# Recognition of the Son DRBM domain by a nanobody

The target is the DRBM domain of Protein Son from Drosophila melanogaster: HPVCVLNELTSKNKWMPPQYKLRQDIGPAHNRSFLFSVEINGQTFTPDRGSNNKKEAKLNAAALCLRSLGI

The starting binder is a nanobody of 125 residues: QVQLVESGGGVVQPGRSLRLSCAASGSIDRIAMMGWYRQAPGKQRELVASIVLKTGSINYADSVKGRFTISRDNSKNTMYLQMNSLKPEDTAVYYCYAFVRLSSDPYSIDFRTYWGQGTQVTVSS

The site combines helical residues of the target (L9, K12, N13 and R67 to L69), a strand (Q43 to F45) and neighboring loops (W15, N41, G42, G70 and I71). Initially, the nanobody's CDR1 rests against target L69, its CDR2 spans the strand and target R67 and S68, and its CDR3 reaches from target G70 and I71 to the region between E8 and W15. Numbering runs sequentially along each chain and follows no antibody convention.

All structures and outcomes here come from a structure prediction model, and real binding may differ. Each round mutates the baseline, meaning the best design so far, and its mutations are carried forward only if the variant improves on it.

## Round 1

The variant carrying S50Y, I51L and F111W is inferior by the score. In the baseline, S50 hydrogen-bonds to target Q43, I51 only grazes that residue, and F111 lies against target L9 and I71. The variant cannot be placed reliably on the target. Crowding by the larger side chains at 50 and 111 is plausible, but there are no new contacts to confirm it.

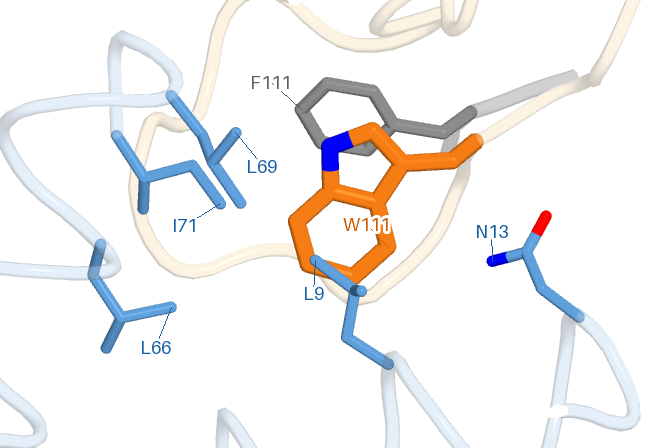
F111W is overlaid on the earlier pose near target L9, L69 and I71, with the old side chain gray, the new one orange and the target's residues blue. Throughout, dashed lines are the polar contacts of just the one model drawn; only those that persist from model to model count as bonds in the text.

## Round 2

M33I, K54R and T113N together come out far ahead in the prediction and form the new baseline. In CDR1, I33 keeps methionine's contact with target L69 while giving up target Q43 in this model. In CDR2, R54 retains the hydrogen bond to the backbone of target R67 and extends its packing from target S68 to G70. In CDR3, N113 trades a marginal contact with target W15 for a hydrogen bond to target N13.

The nanobody's Y37 and Y97 also gain hydrogen bonds to target N41. A compact hydrophobic residue within a wider polar network may explain the gain, although no single mutation can be credited.

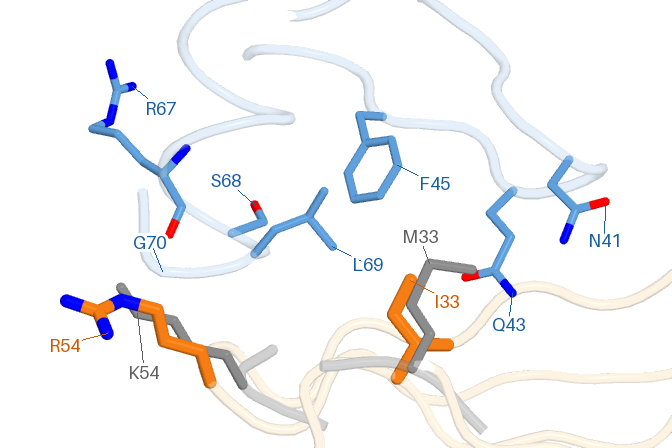
K54R and M33I are shown with target Q43, F45 and R67 to G70.

## Round 3

The predicted effect of V52I with D110R is negative. I52 meets target F45 and S68 just as valine does. R110 replaces the salt bridge to target K12 with a hydrogen bond to its backbone. The CDR3 backbone gains bonds to target N13, while in the framework Y37 switches from target N41 to Q43 and L47 leaves target G42. These mixed changes identify no clear cause.

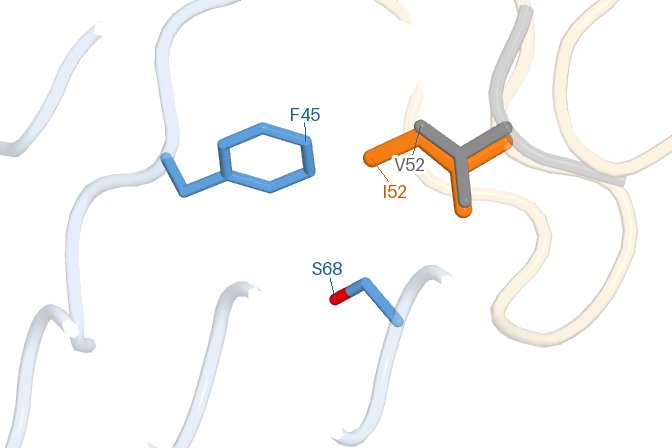
V52I is shown beside target F45 and S68.

## Round 4

Combining V52I, L102A and I109T is predicted to diminish binding. I52 adds a contact with target Q43, and position 102 has no lasting contact either way. I109 lies along target E8, L9 and K12, which the smaller, more polar threonine only skims. That lost packing may contribute, as may the loss of Y37's bond to the backbone of target N41.

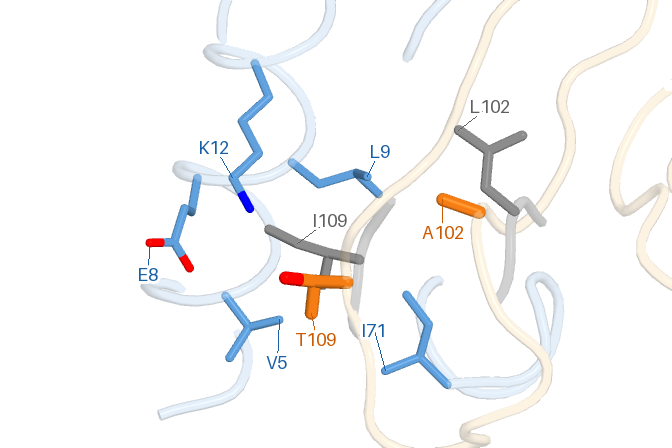
I109T and L102A appear with target E8, L9, K12 and I71.

## Round 5

With F99L, I109G and D110R, the design is superior by the score and becomes the baseline. F99 touches target L9, N13, W15 and L69, whereas L99 keeps only W15. G109 gives up side-chain packing and bonds through its backbone to target N13. R110 loses the salt bridge but lies against target K12 and bonds to its backbone.

The backbones of S108 and F111 gain bonds to target K12 and N13, respectively. CDR3 appears to settle against this helix, with main-chain bonding making up for lost packing. Since D110R also occurs in round 3, it does not guarantee a gain.

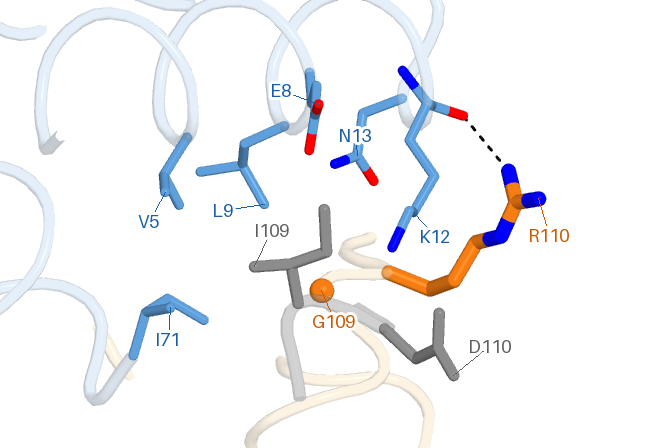
I109G and D110R are drawn with target E8, L9, K12 and N13.

## Round 6

Y107R and S108N are predicted to boost binding, and both are carried forward. Position 107 remains at the fringe of target K12, and N108 makes the same backbone hydrogen bond to that lysine as serine does. The contacts do not explain the improvement.

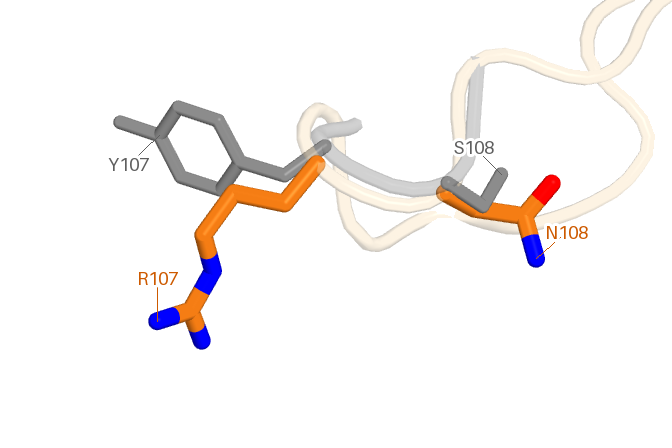
S108N and Y107R are shown with no target residue near enough to draw.

## Round 7

S50N, R101Y and the reversion R107Y come out far behind in the prediction. N50 keeps a bond to target Q43 and adds others, including one to the backbone of target N41. Y101 rests on target I71 in place of arginine's bond to the backbone of target L69, and position 107 stays peripheral.

The nanobody moves on the target, separating I33 from target Q43 and V52 from target S68. The new hydrogen bonds may therefore come at the expense of the overall fit.

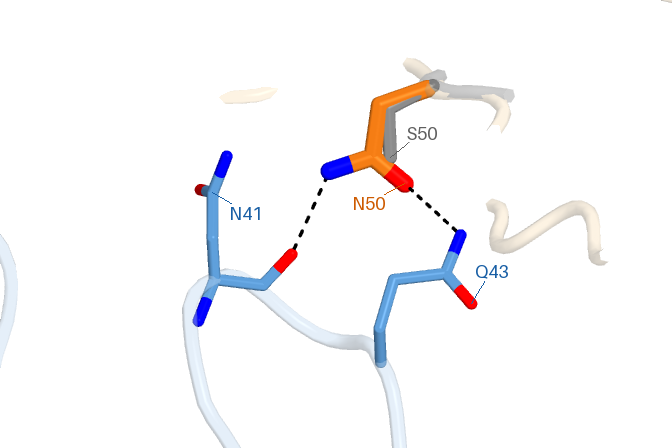
S50N is shown near target N41 and Q43, with the old binder overlaid on the new pose.

## Round 8

The predicted effect of L99I, R107S and F111L is strongly negative. I99 loses leucine's packing against target W15, and S107 remains marginal. L111 keeps most of phenylalanine's partners and its backbone bond, but no longer packs against target N13. R54 also loses target G70. Positions 99 and 111 remain hydrophobic, which suggests that shape matters here as well as nonpolar character.

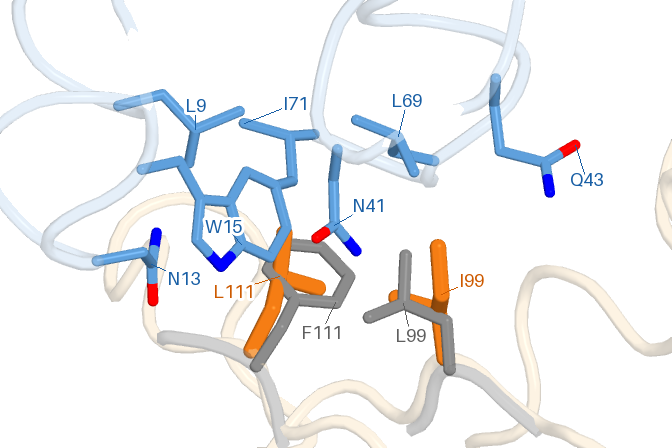
F111L and L99I appear among target L9, N13, W15, L69 and I71.

## Round 9

I33T, R54D and L99Q make the design far inferior by the score. In the baseline, I33 contacts target Q43, F45 and L69, L99 contacts target W15, and R54 bonds to the backbone of target R67. No dependable arrangement emerges for the variant. Polar side chains probably cover the hydrophobic surfaces poorly, and aspartate cannot donate a hydrogen bond as arginine does.

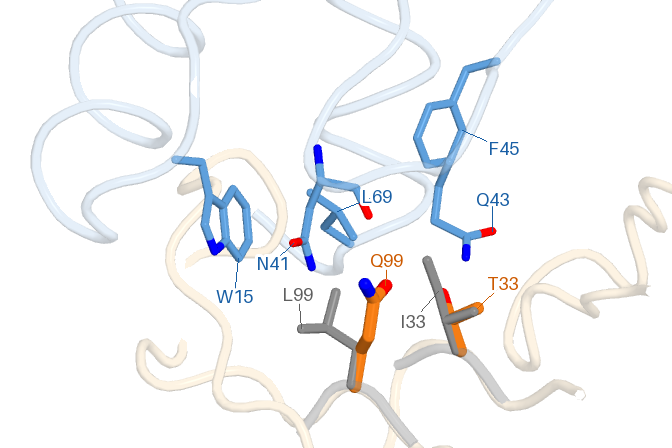
L99Q and I33T are overlaid on the earlier pose near target W15, Q43, F45 and L69.

## Round 10

A variant with I33T, Y97N and R110S falls behind in the prediction. T33 gains a hydrogen bond to target Q43 but relinquishes target F45 and L69. N97 loses tyrosine's bond to target N41, and S110 only brushes target K12, where arginine packs. Every replacement is smaller, so loss of reach is a reasonable interpretation.

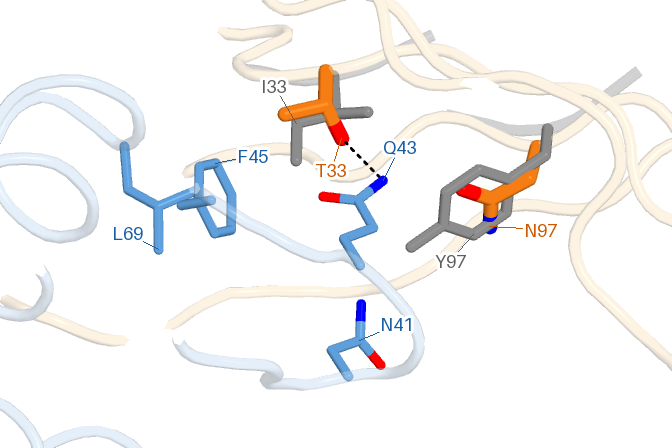
I33T and Y97N are shown with target N41, Q43, F45 and L69.

## Round 11

R101E and F111P are predicted to diminish binding greatly. Beforehand, R101 bonds to the backbone of target L69, while F111 sits among target L9, N13, W15, L69 and I71 and bonds through its backbone to that asparagine. The variant has no trustworthy pose. Proline lacks both an aromatic ring and a backbone NH, and glutamate reverses the charge at 101, so either could be disruptive.

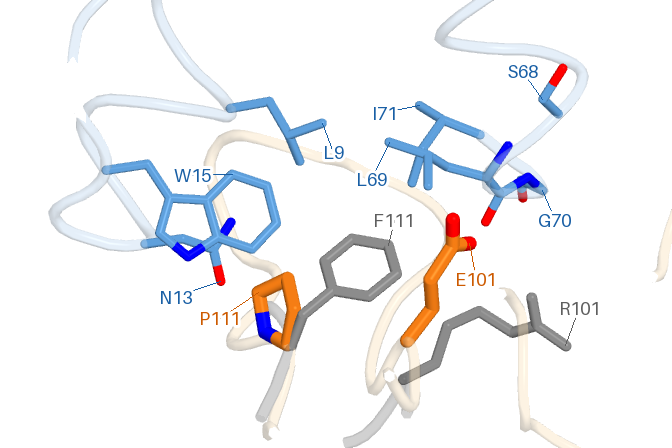
F111P and R101E are overlaid on the earlier pose beside target L9, N13, W15, L69 and I71.

## Round 12

Introducing V52F, N59Y and L99Y has a large negative predicted effect. The original residues contact target S68, the backbone of target T44 and target W15, respectively. With aromatic rings at all these positions, the model finds no convincing placement, perhaps because the interface has too little room for them.

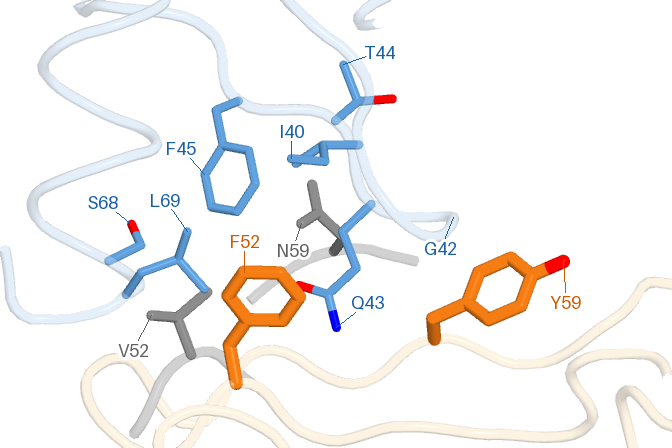
V52F and N59Y are drawn with target Q43, T44, F45 and S68.

## Round 13

N59S, L99N and G109A leave the design far behind in the prediction. S59 loses the bond to the backbone of target T44, and N99 scarcely reaches target W15. A109 keeps its backbone bond and adds packing against target I71, but N108 loses its bond to target K12 and N113 its bond to target N41. The added methyl contact seems too little to offset these losses.

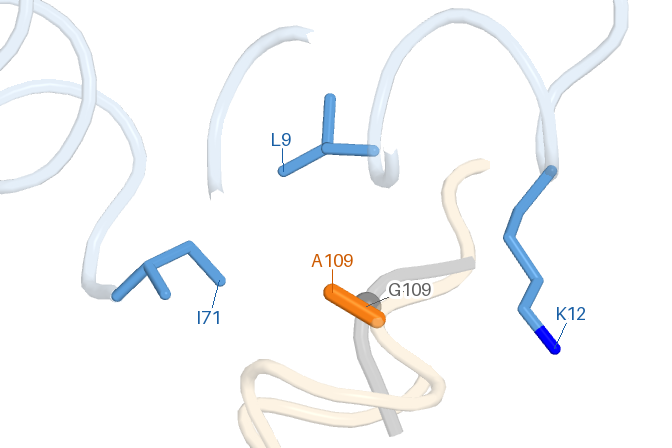
G109A appears with target L9, K12 and I71.

## Round 14

The combination of R54M, T55V and Y97T is inferior by the score. M54 still touches target G70, but its side chain cannot donate the bond to target R67. V55 packs more fully against target S68 than threonine does. T97 loses the bond to target N41, as does N113, and Y37 loses target Q43. Extra nonpolar contact apparently fails to repay a thinner hydrogen-bond network.

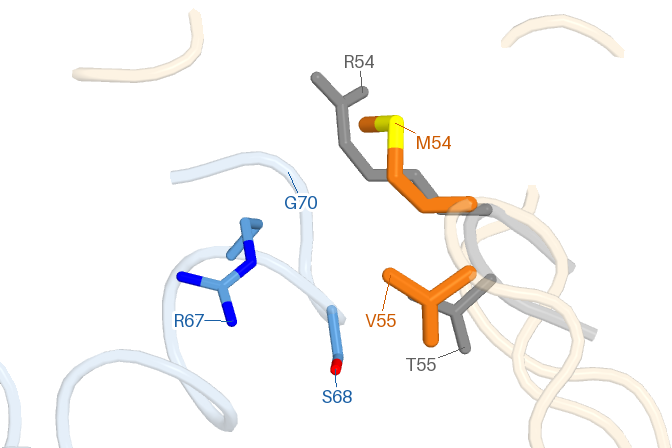
R54M and T55V are shown beside target R67, S68 and G70.

## Round 15

For A32I, R107Y and F111Y, the predicted effect is negative. I32 contacts target L69 as alanine does, and position 107 stays marginal. Y111 gains a bond to the backbone of target L69 but loses packing against target N13 and I71. L99 also parts from target W15, and N108 loses its bond to target K12. Accommodating the hydroxyl may displace the surrounding loop.

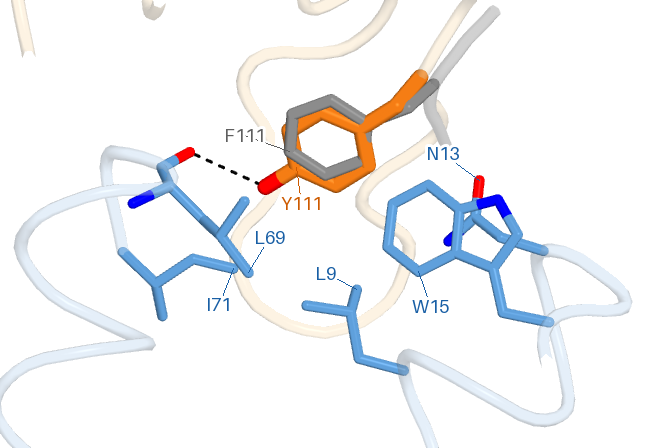
F111Y is drawn among target L9, N13, W15, L69 and I71.

## Round 16

V52L with P106L is far inferior by the score. L52 contacts target F45 in place of S68, while position 106 remains barely within reach of target G70 and I71. These modest contact changes do not account for so large an effect. Leucine may fit poorly at 52, or removing proline may loosen CDR3.

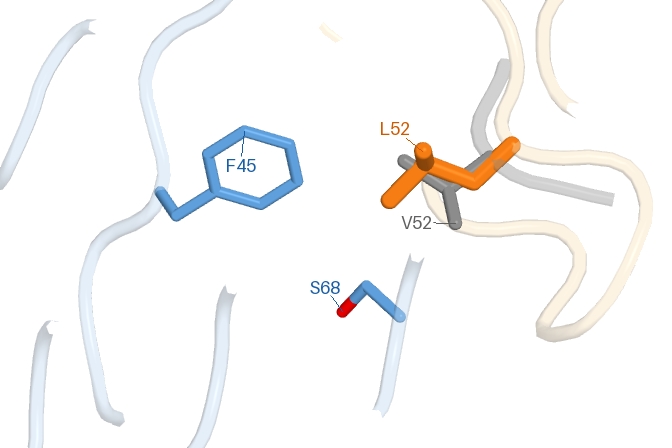
V52L appears with target F45 and S68.

## Round 17

S50Y, R110W and F111S are predicted to diminish binding sharply. They alter the residues that bond to target Q43, lie against target K12 and cover the patch around target L9 and W15, respectively. The resulting complex is too uncertain to interpret. As in round 1, tyrosine at 50 accompanies the loss of F111, so their effects cannot be separated.

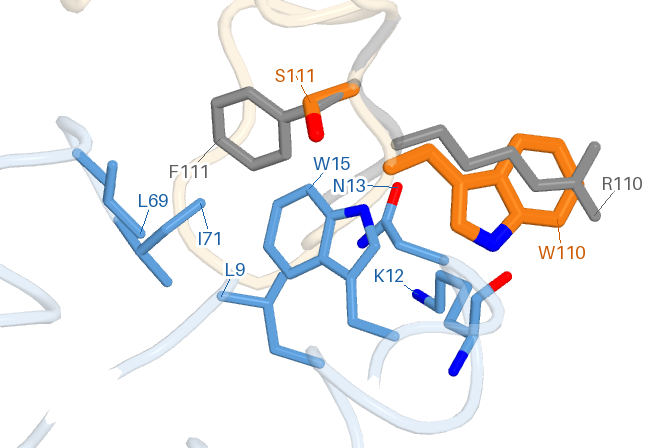
F111S and R110W are overlaid on the earlier pose near target L9, K12, W15 and L69.

## Round 18

With R54D, Y97P and R101Y, the variant comes out far behind in the prediction. D54 loses arginine's contacts with target R67 and G70, and P97 loses the bond to target N41. Y101 preserves a bond to the backbone of target L69 and adds packing there. The losses at 54 and 97 are thus the likelier causes, and proline may also distort the nanobody's backbone.

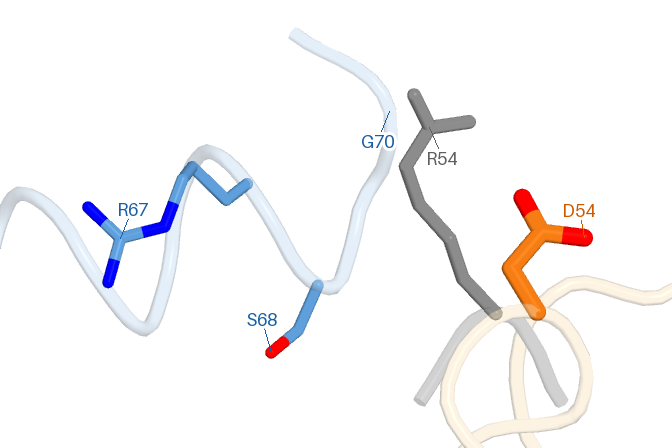
R54D is shown with target R67, S68 and G70.

## Round 19

V52I, L99F and G109T have a negative predicted effect. All add packing: I52 against target F45, F99 against target N41 and L69, and T109 against target L9 and I71. However, N108 loses its backbone bond to target K12, as it does with alanine at 109 in round 13. Glycine may allow a loop conformation that is worth more than the added contact.

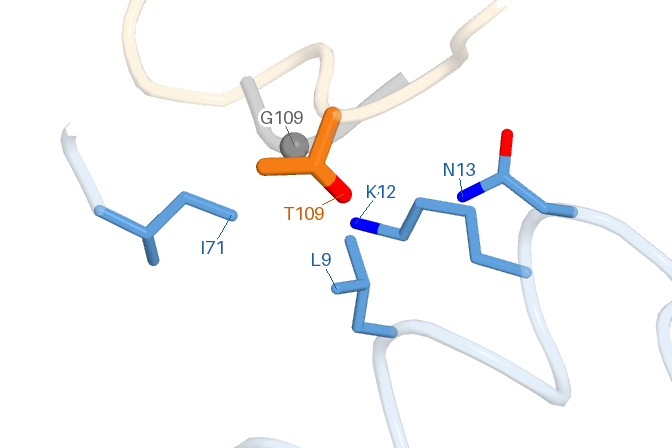
G109T is drawn beside target L9, K12, N13 and I71.

## The final design and what the target favors

The best design is the baseline established in round 6: QVQLVESGGGVVQPGRSLRLSCAASGSIDRIAIMGWYRQAPGKQRELVASIVLRTGSINYADSVKGRFTISRDNSKNTMYLQMNSLKPEDTAVYYCYALVRLSSDPRNGRFRNYWGQGTQVTVSS

It carries M33I, K54R, F99L, Y107R, S108N, I109G, D110R and T113N. It is far superior to the start by the score, and its interface is predicted with moderate confidence.

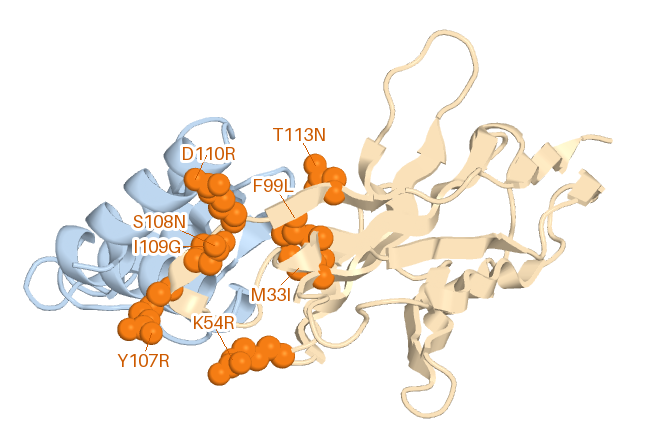
The final complex is shown with the target pale blue, the binder pale orange and the side chains that differ from the start as orange spheres.

Because the mutations come in groups, preferences at single positions are inferences. At the hydrophobic center, the predictions favor phenylalanine at 111 against target L9, W15, L69 and I71, leucine at 99 against target W15, and isoleucine at 33 against target F45 and L69. A compact valine suits position 52 beside target S68, and every variant that enlarges it falls behind.

Around this center, they favor hydrogen-bonding side chains of suitable reach. R54 and R101 engage the target backbone at R67 and L69, Y37 and S50 meet target Q43, N59 meets the backbone of target T44, and Y97 and N113 meet target N41. They also favor a CDR3 whose backbone bonds to target K12 and N13, with glycine at 109 and a long arginine at 110 lying against the lysine.

The predictions disfavor designs with polar residues at 33 or 99, acidic residues at 54 or 101, bulky rings at 50, 52 or 59, or any of the tested replacements for Y97, G109 and F111. Added contacts tend not to help when they come at the cost of those already in place.